Shaping a minibinder against a Saccharibacillus UPF0102 protein

Our target is the UPF0102 protein CDO73_20175 from Saccharibacillus: MSDNERKTKEAPASAGAASLHRGPARTAYTRKEKGKAAEDAAALHLERNGWTVKERNWSCRTGELDLIAVRGETILFVEVRSRSGSGFGLPAESVDARKIRKVRHTAEAYLHRFGLSDRPIRFDVIAVMLGRNLEIRSLEQIEEAF

We start from this 77-residue helical minibinder: QETAIEKVMKELEKRGKKYVKKYGLDEKAFKKKFKDLKKELEKREKNGLYENDDALEFNAWDMFFDMIAGLMVAKRQ

This is the structural model for those sequences.
Amino acid sequence: MSDNERKTKEAPASAGAASLHRGPARTAYTRKEKGKAAEDAAALHLERNGWTVKERNWSCRTGELDLIAVRGETILFVEVRSRSGSGFGLPAESVDARKIRKVRHTAEAYLHRFGLSDRPIRFDVIAVMLGRNLEIRSLEQIEEAF
Amino acid sequence: QETAIEKVMKELEKRGKKYVKKYGLDEKAFKKKFKDLKKELEKREKNGLYENDDALEFNAWDMFFDMIAGLMVAKRQ
Repeated sequence: MSDNERKTKEAPASAGAASLHRGPARTAYTRKEKGKAAEDAAALHLERNGWTVKERNWSCRTGELDLIAVRGETILFVEVRSRSGSGFGLPAESVDARKIRKVRHTAEAYLHRFGLSDRPIRFDVIAVMLGRNLEIRSLEQIEEAF
Repeated sequence: QETAIEKVMKELEKRGKKYVKKYGLDEKAFKKKFKDLKKELEKREKNGLYENDDALEFNAWDMFFDMIAGLMVAKRQ
């Protein structure tokens, strides 16, 4: 009659499964891994809001564009930023970003290359707060950032 | 003669006031965090973290967008 209770008693602690398995436990995630997680979340967010993501990490001689998306006639260029804490960004991230990225100049190159120079454009930032296991704690789209 | 920090903070303030209105952000929280951002930039500059004014400007905008995102998150709660 109460045989299900014996199965529960013999099973590993089930309440811990979801809590203990927030993804792989690691000492630290790399900048590349954090960037990938943030980029994936940003792309999904854009698609849920009616954008079609056309390019990721598009580059040319002048720089790199994180995400390029379209909705109707509008072409959106998105810079994705990630963080995993309440403080300001680390100096190491600033050093990596010291290569001055001319986002507008690189966007012009993209538009010219694909014959899209007469399209309306917008530049947004998507800010992603990551947990220690790369879970998405928050995501905010800051419009007309540039 | 206006410093690099003074120049960038003027641009950030203009943009921040726009975002406070656009997103209905807590103005008191914005002013407090904006002051904290300036203090952190001054600290980093004094500690030699910026090779040139462009590096300082880039980091200031990065910190600013983190600040705006935090205010947007707080508003949802």

The site runs from the target's Phe88 and Pro91, past a basic stretch around Lys99, across strands bearing Arg81, Arg83 and Val125, to the tail from Glu140 to Phe146. The binder's first helix lies against that tail, its second beside Phe88, and its third across the middle. All structures and effects here are computed, not measured: each outcome reflects how a predicted interface is rated.

Our first design is L37W/E40N, and predicted affinity falls. The binder's Leu37 and Glu40 both rest against the target's Phe88, but neither replacement keeps a steady contact, and binder Met63 leaves that ring too. Uncovering Phe88 may be the cost, though we cannot divide it between the mutations.

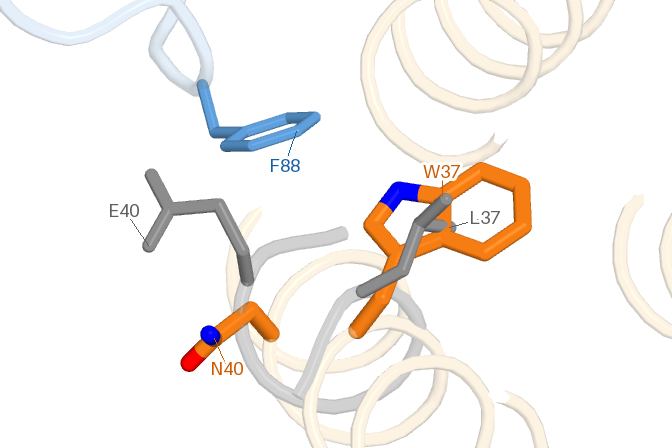
L37W/E40N beside the target's Phe88, with old side chains gray, new ones orange and target residues blue. The close-ups each come from a single predicted structure, whose polar contacts are dashed; some don't hold up in repeat predictions, and the text doesn't count them.

With K18R, predicted affinity holds steady. Lys18, on the binder's first helix, has no lasting partner, and arginine only grazes the target's Glu144. We keep the starting sequence as the baseline.

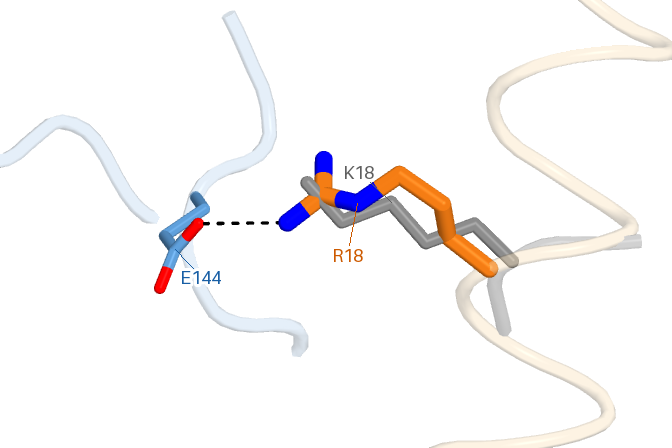
K18R with the target's Glu144.

F65M/R76H, on the third helix, also leaves predicted affinity about level. Methionine keeps Phe65's contacts with the target's Ile142 and Ala145 but gives up Arg81 and Val125, while histidine replaces a salt bridge to the target's Glu140 with a hydrogen bond. Binder Trp61 meanwhile reaches the target's Ile100, Val125 and Ala145, perhaps making up the difference.

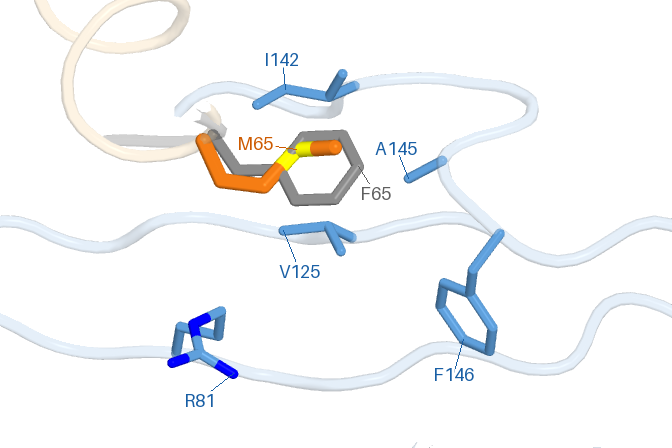
F65M with the target's Arg81, Val125, Ile142, Ala145 and Phe146.

Next comes E40D/A69S, and predicted affinity falls. The shorter aspartate no longer reaches the target's Phe88, and binder Leu37 slips off it as Arg44 moves in. Serine sits against the target's Glu140 just as Ala69 does. Either mutation could be responsible.

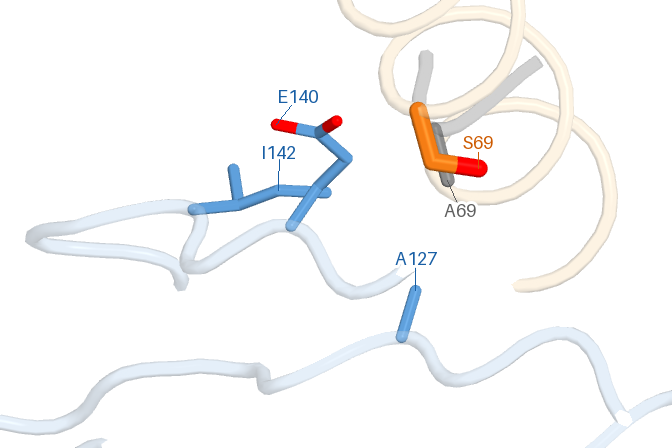
A69S with the target's Ala127, Glu140 and Ile142.

Now take F58E: predicted affinity rises. Phe58, on the third helix, leans on the target's Ala97. Glutamate instead lies against the target's Lys99 and hydrogen-bonds to its backbone, while binder Trp61 settles onto the target's Ile100. An acid plausibly suits this basic loop better than a ring that cannot accept such a bond. This design becomes the baseline.

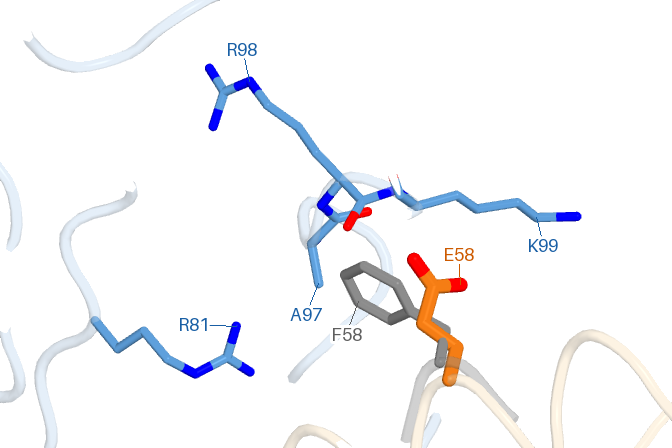
F58E with the target's Arg81, Ala97, Arg98 and Lys99.

One helical turn earlier, D54I makes predicted affinity fall. In our new baseline, Asp54 forms a salt bridge with the target's Lys99. Isoleucine touches the target's Arg98 but has no charge to offer, which again suggests that this stretch prefers acids.

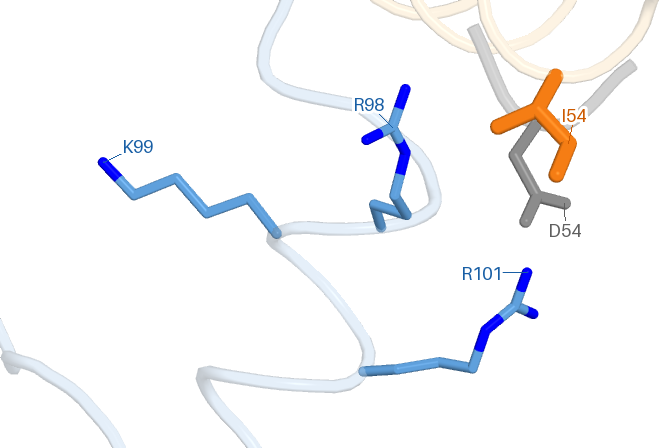
D54I with the target's Arg98, Lys99 and Arg101.

Predicted affinity falls with R76M as well. Arg76, near the binder's end, lies along the target's Glu140 and pairs with its charge, whereas methionine hardly reaches it. Since histidine was tolerated in the earlier double mutant, a polar partner may matter more than arginine itself.

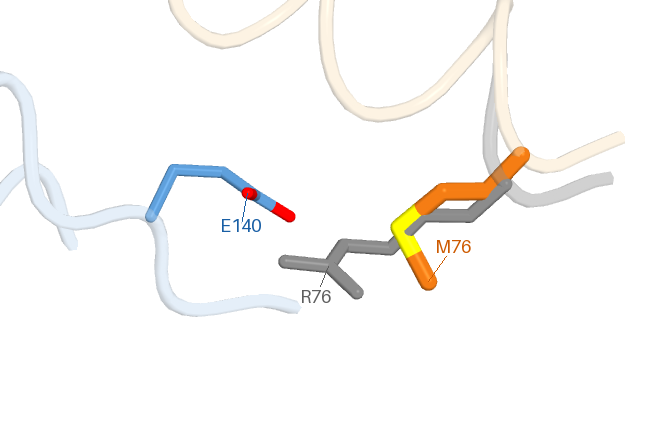
R76M with the target's Glu140.

When we try W61A, predicted affinity falls sharply. The binder's Trp61 covers the target's Ile100, and alanine makes no stable contact at all. Binder residue 62 also stops nestling against the target's Arg81. Removing the large ring probably leaves a gap in the middle of the interface.

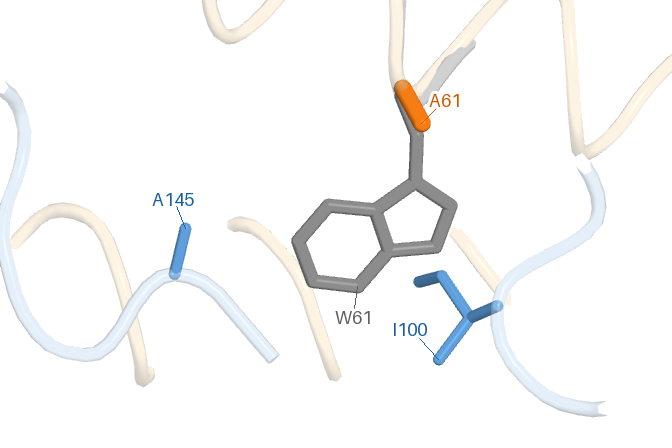
W61A with the target's Ile100 and Ala145.

A69L brings a large fall in predicted affinity. The binder's Ala69 sits against the target's Glu140, but with leucine the complex cannot be modelled with confidence, so we have no new contacts to read. Crowding is a reasonable guess, and only that.

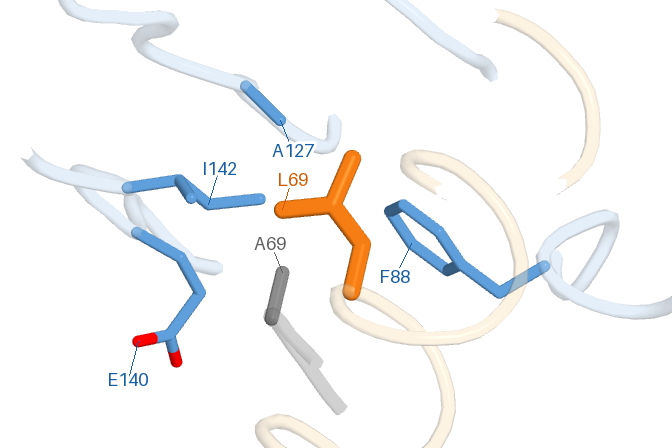
A69L with the target's Phe88, Ala127, Glu140 and Ile142.

Back on the first helix, Y19L makes predicted affinity rise. Tyr19 touches the target's Ile142 and hydrogen-bonds to the backbone of Glu143 and Glu144; leucine keeps only the nonpolar contact. Binder Arg15 trades its hydrogen bond to the target's Ala145 for packing against Ala145 and Phe146, despite approaching the like-charged Arg104. Perhaps the smaller side chain lets the helix seat better. We carry Y19L into the baseline.

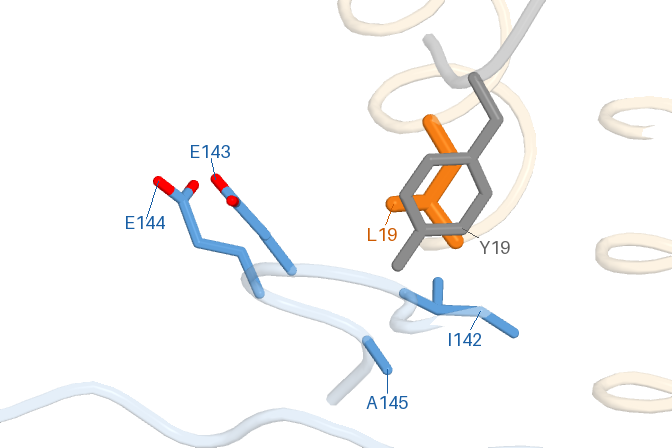
Y19L with the target's Ile142, Glu143, Glu144 and Ala145.

For N59V, predicted affinity is essentially unchanged. In this baseline the binder's Asn59 only brushes the target's Pro91 and Ser94, so little seems lost when valine lets go of them.

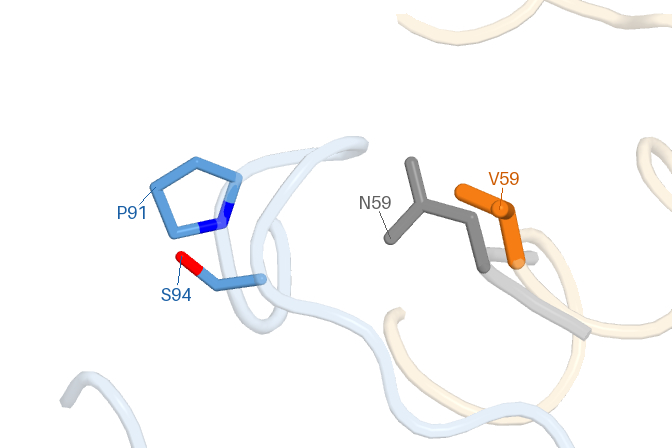
N59V with the target's Pro91 and Ser94.

D62R reverses a charge, and predicted affinity falls. The binder's Asp62 forms a salt bridge with the target's Arg81. Arginine presses against Arg81 and Ala97, bringing positive charges together. That repulsion is the likely cost, even though binder Asp66 takes over the bridge.

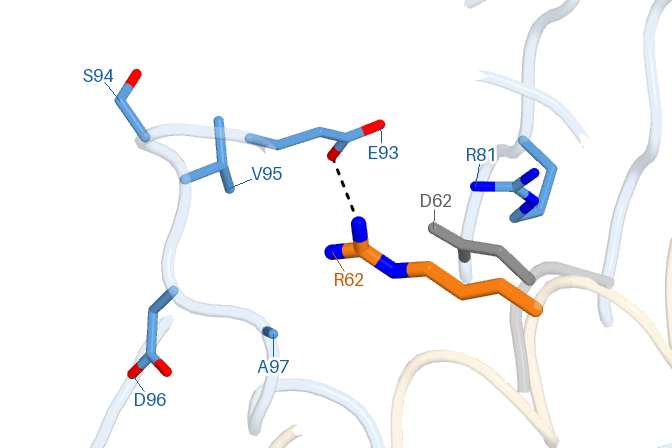
D62R with the target's Arg81, Ser94 and Ala97 among the residues drawn.

L37M makes no real difference to predicted affinity. By now the binder's Leu37 only skims the target's Phe88, and methionine has no regular partner, so this contact appears dispensable.

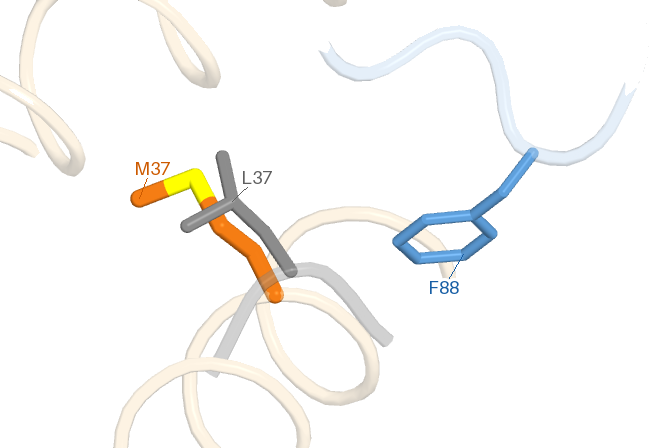
L37M with the target's Phe88.

With L19M/F64Y, predicted affinity stays about where it is. Methionine swaps Leu19's packing against the target's Ile142 for light touches along Ile142, Glu143 and Glu144. Tyrosine drops Phe64's faint contact with the target's Ala145. Binder Arg15 and Lys22 lose some contacts and Met72 regains the target's Glu140, so small shifts may cancel. The baseline stands.

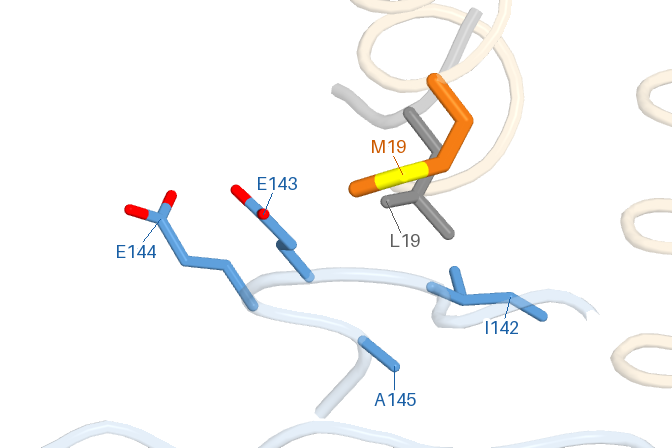
L19M with the target's Ile142, Glu143, Glu144 and Ala145.

Then we have D62L/D66F, and predicted affinity rises. The binder's Asp62 and Asp66 give up salt bridges to the target's Arg81 and Arg83. Leucine now lies against Arg81 and Ser94, while phenylalanine spreads over Arg81, Ser82, Arg83, Ala127, Val128 and Met129. Arginine has a hydrocarbon stem and a flat head, both good surfaces for packing, and covering these strands may be worth more than the charge pairs. We cannot credit either mutation alone, and both enter the baseline.

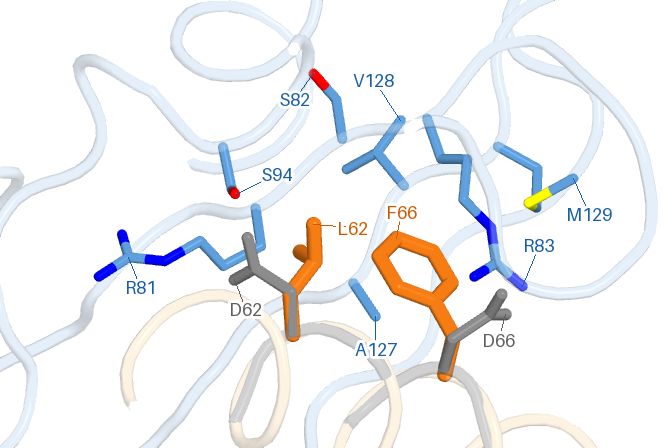
D62L/D66F with the target's Arg81, Ser82, Arg83, Ser94, Ala127, Val128 and Met129.

On that background, W61N causes predicted affinity to fall. Trp61 here spans the target's Ile100 and Phe146, while asparagine reaches only Ile100, and binder Arg15 loses its hold on the target's Glu144 and Ala145. Together with the alanine result, this suggests a need for nonpolar bulk.

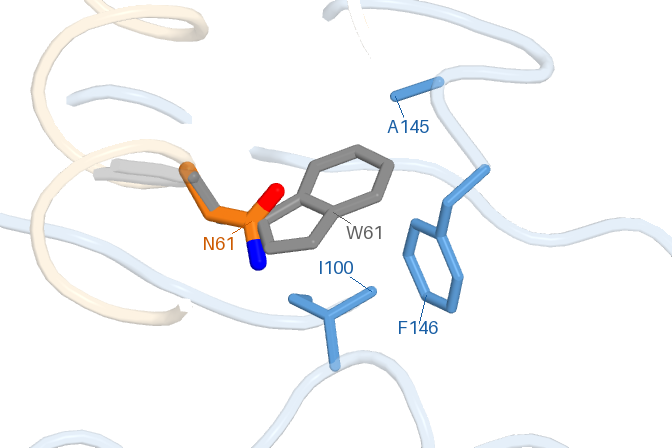
W61N with the target's Ile100, Ala145 and Phe146.

E40M leaves predicted affinity much the same. Methionine meets the target's Phe88 more lightly than Glu40 does, and binder Arg44 loses its hydrogen bond to the backbone of the target's Gly89. The charge at position 40 thus looks unnecessary, though length may help, since both shorter replacements came in designs that fared worse.

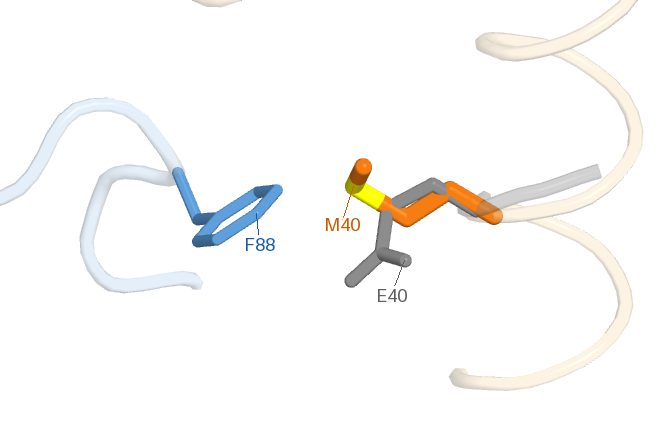
E40M with the target's Phe88.

The best design overall is therefore Y19L/F58E/D62L/D66F. Its predicted affinity rises far above that of the start, and its interface is modelled with confidence.

Here is its sequence: QETAIEKVMKELEKRGKKLVKKYGLDEKAFKKKFKDLKKELEKREKNGLYENDDALEENAWLMFFFMIAGLMVAKRQ

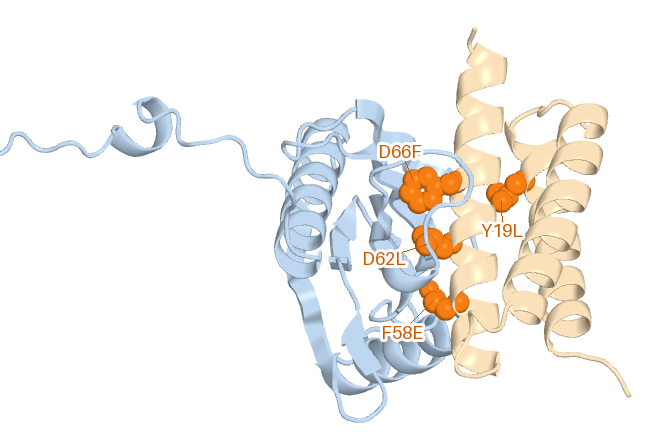
The whole final complex, with the target pale blue, the binder pale orange and side chains that differ from the start as orange spheres.

So what does this target want? The predictions favor a third helix with a nonpolar middle and polar ends. In the middle, keep a large ring at binder position 61, over the target's Ile100 and Phe146, and pair Leu62 with Phe66 across the strands around the target's Arg81 and Arg83. Binder Phe65 adds to this surface, although methionine was tolerated in a double mutant.

At one end, they favor acids at binder positions 54 and 58, facing the target's basic stretch around Lys99. At the other, they favor a small residue at 69 and a polar partner such as arginine at 76, both against the target's Glu140. On the first helix, leucine at 19 suits the target's Ile142 better than tyrosine. Binder positions 18, 37 and 59 appear more forgiving.

The predictions argue against shrinking Trp61, putting leucine at 69, placing a positive charge at 62, or making 54 or 76 nonpolar. More tentatively, they also discourage stripping the binder's contacts from the target's Phe88.